A minibinder against a Lachnospiraceae acyl carrier protein

The target was an acyl carrier protein from Lachnospiraceae, and the sequence used may represent a single domain. The site combined strands and loops near its N-terminus, rich in aliphatic and aromatic side chains, with a more charged helical surface.

Target sequence: MAEIEVLTEYGNVIAKYEGFETVYKELDGGIILSNDGTVYVEQPEQEPDVDQIRTAKLAEVSSRCESAIFAGVDVELTDGSVEHISLKEKDQINLFGKQSQLAAGATQLEYHEDGKLCKYYSAEDMTKIIEAAMKFVSYHTTYCNSMNAWIKGAQTAEEIEAIQYGAQIPDKYKSKVLKDYEAAMGA

Starting binder, 64 residues: GSSPEVKRIILIASEGLRIYLETINGKRFLSIKAKDAKIERKKNEIIITVPVPGQETPTIIRIR

In silico complex, binder last:
Amino acid sequence: MAEIEVLTEYGNVIAKYEGFETVYKELDGGIILSNDGTVYVEQPEQEPDVDQIRTAKLAEVSSRCESAIFAGVDVELTDGSVEHISLKEKDQINLFGKQSQLAAGATQLEYHEDGKLCKYYSAEDMTKIIEAAMKFVSYHTTYCNSMNAWIKGAQTAEEIEAIQYGAQIPDKYKSKVLKDYEAAMGA
Amino acid sequence: GSSPEVKRIILIASEGLRIYLETINGKRFLSIKAKDAKIERKKNEIIITVPVPGQETPTIIRIR
């Protein structure tokens, strides 16, 4: 039974399909897999509906946003060392949950990423980690929000298909929040 | 008369890469259509490298 994975430049899986046999057929630069080994009979080419393409692009961009966030962020700690902070879903929940302990006056906090050995962090280092992580997640979610506006505003299949996560978004689709983030980053 | 029932759902719609889920008379097919792609057949997997216009890093599809 075949596993089909689509990978980003970060090496993260943005789409995964299962339940197909490794029966394939090469067609004009493509591959066909069937769920049970049934031979594919080529169908007449039909152009997809623009709304179907828009829906697929919105889903792809959402997955690429999630992948970028999950890749995580590097944070310089008070001792000058750089620590890579994973931001997968469980990591985000556990990390941002530490804000309550900091607000309660904790001066040392335990923390671990999923699958890693737990260790202590000073309140100062935990604050640095949380602030960097929050900025990183907020940037990507804000960028993705404006990316979605672009995809929804684009009129043709060709325009929509050309939109790539990470591309420069036309100013008319950028939120003020995104513009402010970009100005701060460019300073 | 009856015709084959065909349903096609586009899953990925990017420049140079389209992936469809097709159902033909209840049978499911995954159709990967890629422009200028390099297909490498290895013992236990197939790697499809799809160039992305305007970018240095391609999209990679791994079938194993």

All structures and effects described here were predicted by a model, and none was checked by experiment.

In the starting complex, the binder's third strand made backbone hydrogen bonds with target Ile31, Leu33 and Asn35, and its sixth strand with target Glu3, Glu5 and Leu7. Its first strand lay against the target helix bearing Ile53, Lys57 and Glu60. Each step was made on, and compared with, the working design, meaning the best one up to that point.

The first substitution, I63F, was predicted to destabilize the complex. On the binder's sixth strand, Ile63 had rested against target Ile4, Ile31 and Leu33. Phenylalanine kept Ile4 and Leu33 but exchanged Ile31 for target Ala2 and Val23, while binder Arg28 lost a hydrogen bond to target Asn35. The ring may have fitted this hydrophobic patch less well despite its longer reach. Isoleucine stayed.

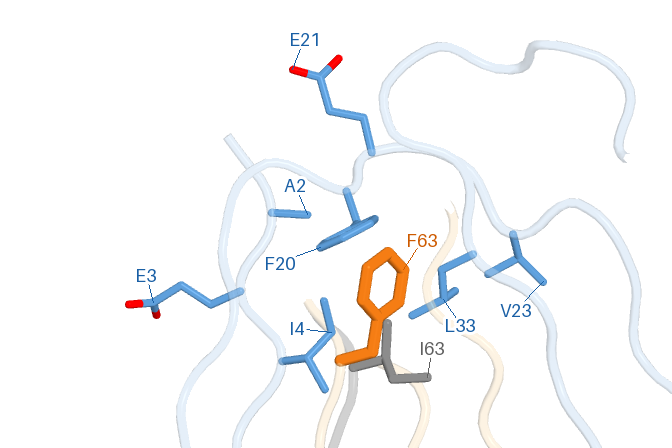
I63F beside target Ala2, Ile4, Val23 and Leu33, with the old side chain gray, the new one orange and target residues blue. Each close-up shows one of several predicted models, with close polar atoms joined by dashes; some don't hold up in repeat predictions, and the text doesn't count them.

Next, I12F on the first strand was predicted to stabilize the complex. Isoleucine had packed against target Glu60, whereas phenylalanine also reached target Val6 and Ile14, plausibly covering nonpolar surface between the helix and the strands. The backbone of binder Ile10 gained a hydrogen bond to target Gln52, although binder Arg8, Ser14 and Arg18 lost polar contacts. Phe12 entered the working design.

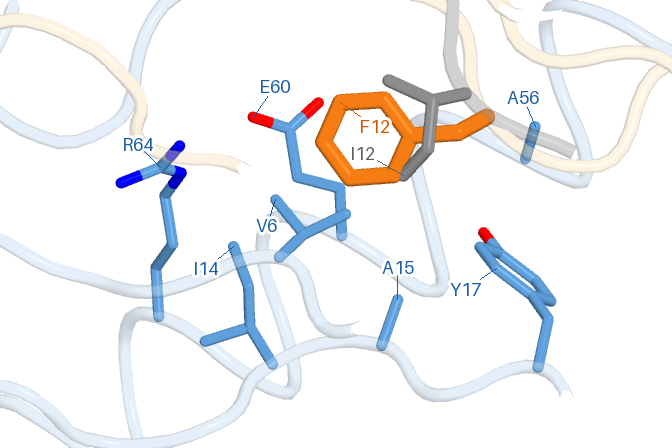
I12F with target Val6, Ile14, Tyr17 and Glu60.

E15K, in the loop after that strand, left predicted stability about the same. Lysine lost the packing against target Ala162 but kept the backbone hydrogen bond with target Glu161. A contact made through the main chain may explain why reversing the charge mattered so little. The substitution was not kept.

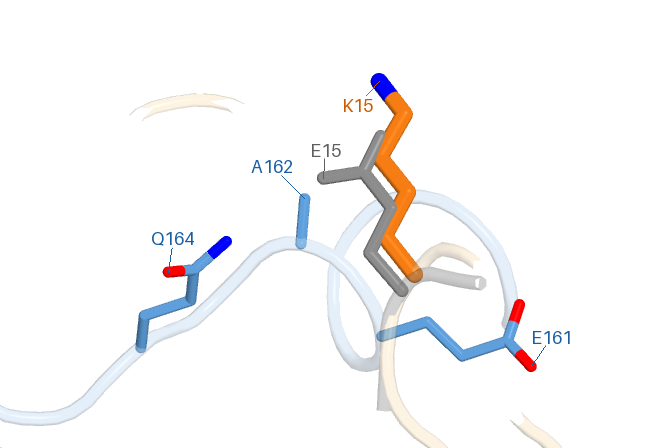
E15K near target Glu161, Ala162 and Gln164.

I32L was predicted to destabilize the complex severely. Binder Ile32, on the third strand, had paired its backbone with target Ile31. The leucine variant could not be placed reliably on the target, leaving no new contacts to interpret. Isoleucine branches at its beta carbon and favors extended strands, so leucine may have supported this pairing less well. Ile32 was retained.

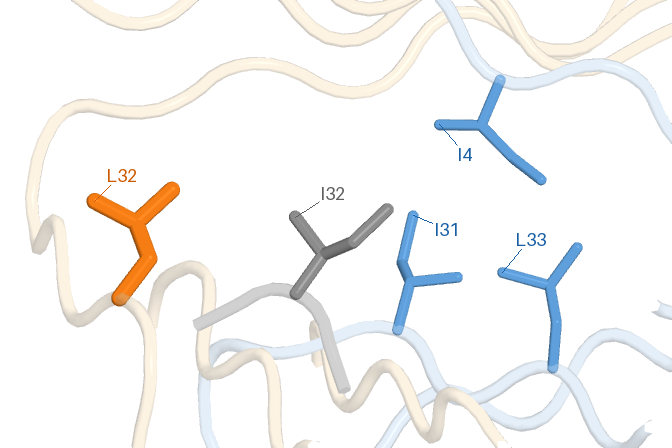
I32L laid onto the earlier design's pose, with target Ile4, Ile31 and Leu33.

Shortening a fifth-strand side chain with I48V made little difference to predicted stability. Isoleucine had packed against target Ile31, which valine only grazed, suggesting that this contact contributed little. The working design was unchanged.

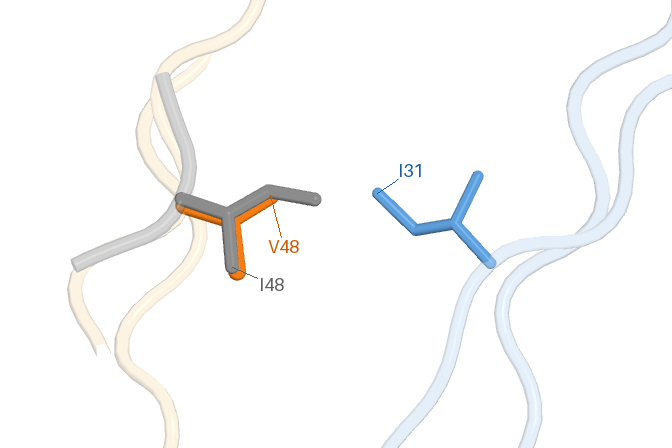
I48V next to target Ile31.

On the first strand, A13N was predicted to destabilize the complex. Alanine had sat against target Ile53 and hydrogen-bonded through its backbone to target Lys57. Asparagine made only glancing contact with these residues and their neighbors, and binder Ile10 lost its hydrogen bond to target Gln52. Gains elsewhere, including a salt bridge from binder Lys33 to target Glu45, did not compensate. A larger, polar side chain probably hindered close approach to the helix, and alanine stayed.

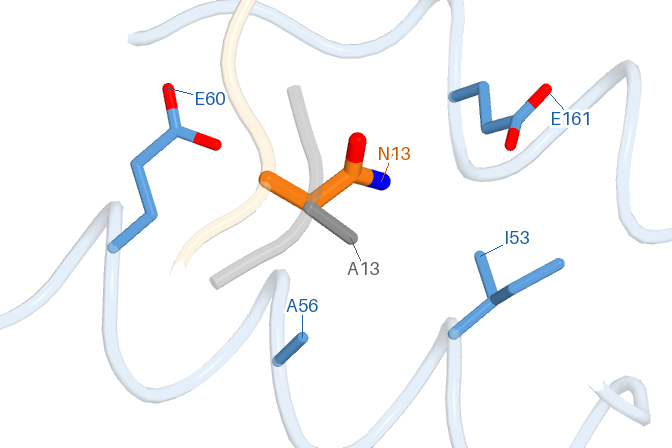
A13N among target Ile53, Ala56, Glu60 and Glu161.

The neighboring substitution S14W was predicted to destabilize the complex greatly. Serine had only brushed the target in the working design, while tryptophan lay against target Glu60, Arg64 and Gln164. Binder Arg18 and Tyr20 also gained contacts, but the bond from binder Ile10 to target Gln52 again disappeared. The bulky indole may have shifted the strand on this polar surface, though the contacts did not explain so large a penalty. It was discarded.

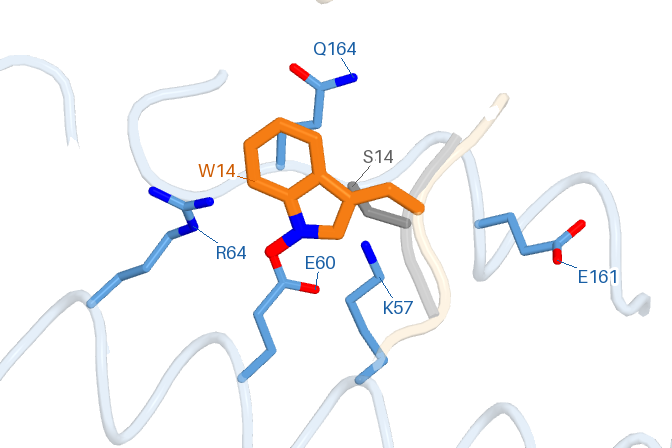
S14W with target Lys57, Glu60, Arg64, Glu161 and Gln164.

I10L, also on the first strand, was predicted to destabilize the complex. Leucine preserved the packing against target Gln52 and Ile53 and added target Pro48. However, its backbone no longer hydrogen-bonded to Gln52, and binder Ala13 lost its packing against target Ile53. Beta branching may have helped hold the strand in position, and the working design kept Ile10.

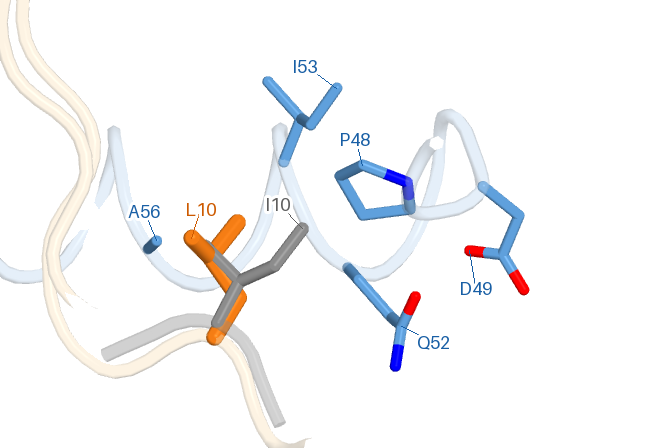
I10L beside target Pro48, Gln52, Ile53 and Ala56.

Back on the third strand, I32M produced a large predicted destabilization. Where isoleucine had paired with the backbone of target Ile31, methionine gave no dependable arrangement of the complex and was dropped. Since leucine and methionine are both hydrophobic, the position appeared to depend on isoleucine's shape or strand preference.

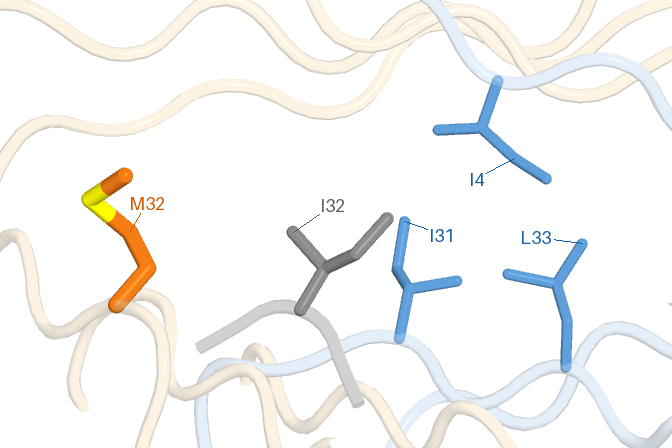
I32M superimposed on the earlier design's pose, near target Ile4, Ile31 and Leu33.

L21I, on the second strand, was predicted to destabilize the complex sharply. Leucine had packed against the ring of target Phe20, and the variant's placement was too uncertain to assign contacts. Moving the branch toward the backbone may have spoiled that fit, so beta branching was no general recipe for these strands. Leu21 remained.

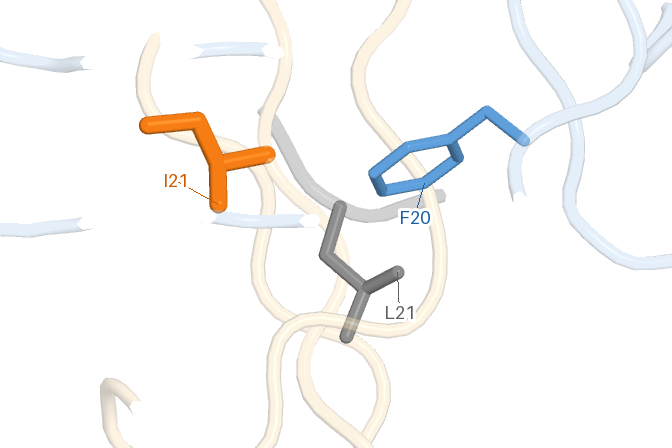
L21I with target Phe20.

At the start of the third strand, K27H was predicted to stabilize the complex. Lysine had formed a salt bridge with target Asp36 and packed against target Thr38. Histidine hydrogen-bonded to both and packed against both. Its compact polar ring seemingly suited this target loop better than a flexible charged chain, and His27 joined Phe12 in the working design.

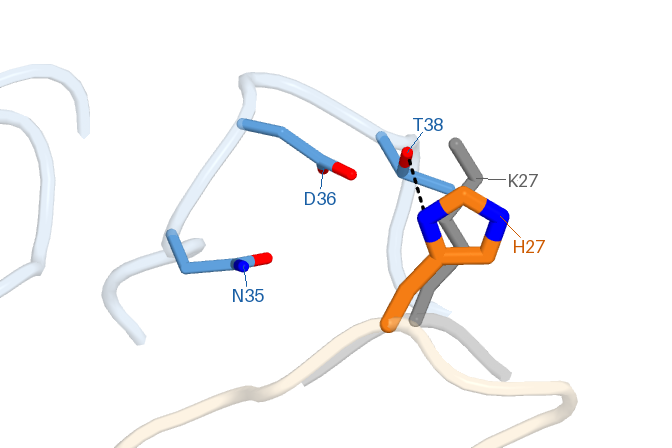
K27H beside target Asn35, Asp36 and Thr38.

With S14L, predicted stability was essentially unchanged. Like serine, leucine only skimmed the surface around target Lys57, Glu60 and Glu161. Binder Phe12 gained contact with target Ala15 and the backbone of binder Pro53 bonded to target Gln164, while binder Glu15 lost contact with target Ala162. Position 14 thus accepted a medium-sized hydrophobe, pointing to bulk or shape as tryptophan's likely problem. Serine was kept.

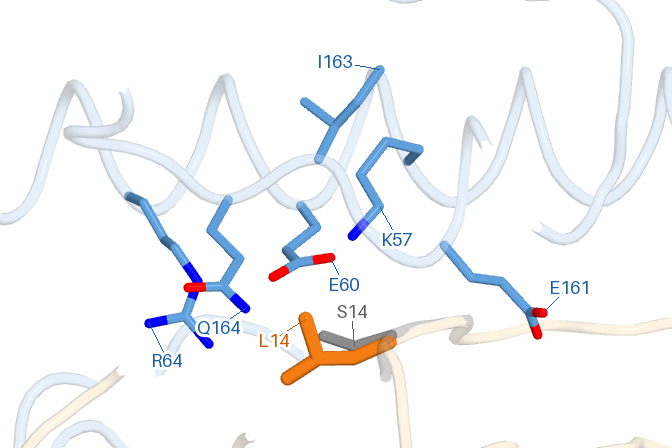
S14L among target Lys57, Glu60, Arg64, Glu161 and Gln164.

The next step combined E15N, S31K and V52I, which together were predicted to stabilize the complex. On the third strand, binder Ser31 had scarcely reached the target. Lysine packed against target Ile32 and Tyr40, hydrogen-bonded to Tyr40 and formed a salt bridge with target Glu42, using both its hydrocarbon stem and its charged tip. In the binder's loops, Asn15 kept the backbone bond with target Glu161 but lost target Ala162, and Ile52 touched target Gln164 more lightly than valine had. Binder Ala13 also gained packing against Glu161. Lys31 offered a plausible explanation, but no variant isolated its effect. All three were carried forward.

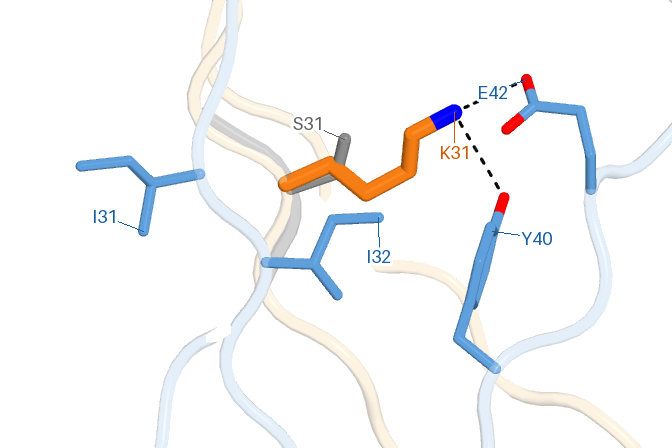
S31K with target Ile31, Ile32, Tyr40 and Glu42.

Together, H27R, R28Y and I63F were predicted to destabilize the complex strongly. Binder Arg27 formed a salt bridge with target Asp36 and still engaged target Thr38, but lacked histidine's packing against Asp36. Binder Tyr28 kept the backbone pairing with target Asn35 while losing another hydrogen bond to it and the contact with target Phe20. Binder Phe63 again reached target Ala2 and Val23, and neighboring binder Arg64 lost its salt bridges to target Glu3 and Glu5. I63F had been unfavorable alone, but this larger penalty could not be divided among the substitutions. None was kept.

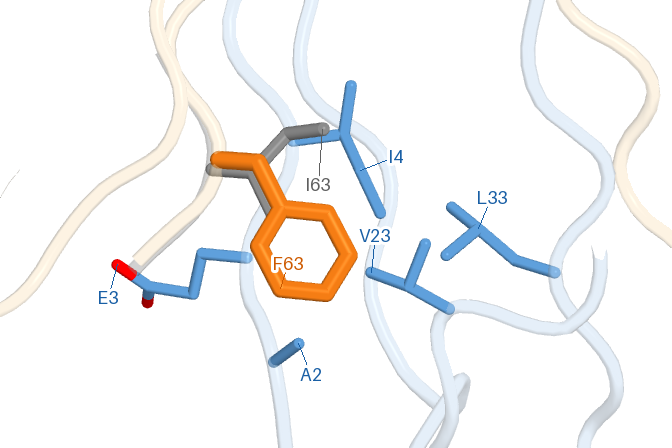
I63F near target Ala2, Glu3, Ile4, Val23 and Leu33.

Another combination, R28L, R41S and I60M, was predicted to destabilize the complex. Binder Leu28 held on to target Asn35 but not Phe20. On the fourth strand, Ser41 lost arginine's salt bridge with target Glu26 and only grazed target Tyr24. On the sixth, Met60 kept the backbone bond with target Leu7 without isoleucine's packing against it. The surviving backbone pairing suggested that side-chain losses were responsible, though their separate costs were unknown. The set was dropped.

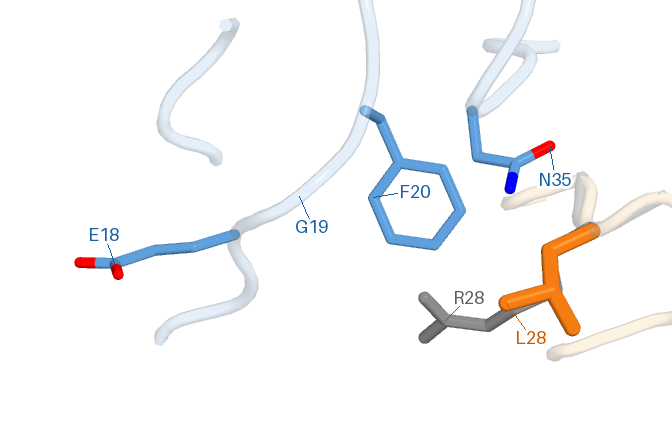
R28L beside target Glu18, Gly19, Phe20 and Asn35.

L30Q, in the middle of the third strand, was predicted to destabilize the complex severely. Leucine had nestled among target Ile4, Tyr17 and Phe20 while pairing its backbone with target Leu33. No trustworthy placement emerged for the variant. Burying a polar amide in that hydrophobic cluster would probably be costly, and leucine stayed.

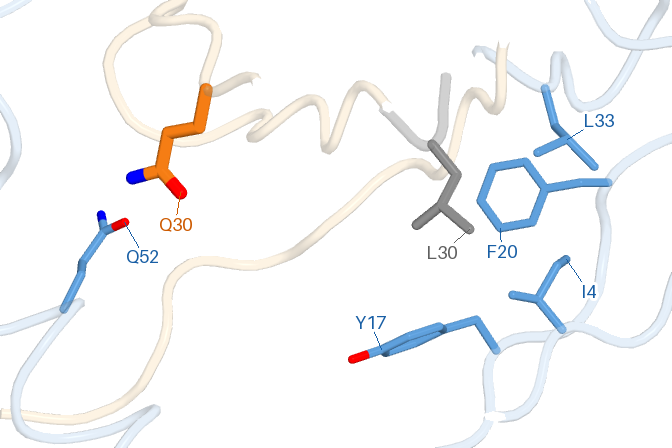
L30Q laid onto the earlier design's pose, among target Ile4, Tyr17, Phe20 and Leu33.

F12I restored the starting residue on the first strand and was predicted to destabilize the complex greatly. Isoleucine packed against target Ile53 and Ala56 instead of spanning target Val6, Ile14 and Glu60. Binder Leu11 and Ile61 picked up contact with target Val6, but binder Ile10 lost its bond to target Gln52 and its packing against Ile53, and binder Val6 left target Gln43. This supported the value of the aromatic ring in a second background, and Phe12 was retained.

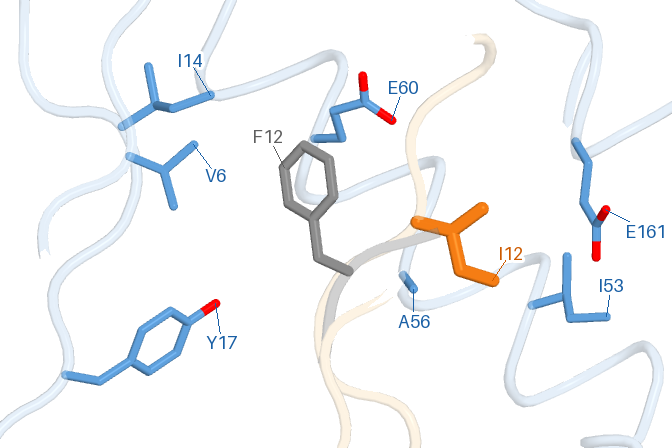
F12I with target Val6, Ile14, Ile53, Ala56 and Glu60.

The best design overall carried I12F, E15N, K27H, S31K and V52I, and was predicted to form a far more stable complex than the starting binder, with a confidently modelled interface.

Final binder: GSSPEVKRIILFASNGLRIYLETINGHRFLKIKAKDAKIERKKNEIIITVPIPGQETPTIIRIR

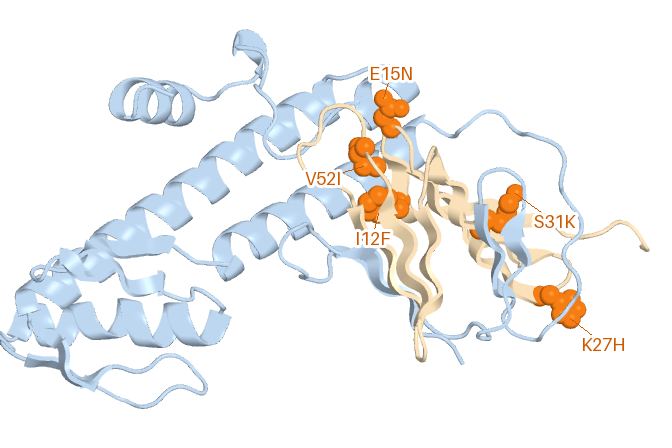
The whole final complex, with the target pale blue, the binder pale orange and side chains that differ from the start as orange spheres.

Overall, the predictions favored a binder whose third and sixth strands paired with the target backbone, supported by closely fitting hydrophobic side chains: Leu30 among target Ile4, Tyr17 and Phe20, Leu21 against target Phe20, Ile32 alongside target Ile31, and Ile63 against target Ile4 and Leu33. On the first strand they favored isoleucine at position 10, an aromatic ring at 12 and a small residue at 13. Every destabilizing substitution on that strand coincided with loss of the hydrogen bond from binder Ile10 to target Gln52.

Among polar contacts, the predictions favored binder His27 beside target Asp36 and Thr38. Binder Lys31 facing target Tyr40 and Glu42 had support only from a combined step, as did keeping binder Arg28, Arg41 and Ile60. Binder positions 15 and 48 tolerated the changes tried, and 14 tolerated leucine. The predictions argued against tryptophan at 14, phenylalanine at 63, polar amides at 13 or 30, and treating leucine and isoleucine as interchangeable at 10, 21 or 32.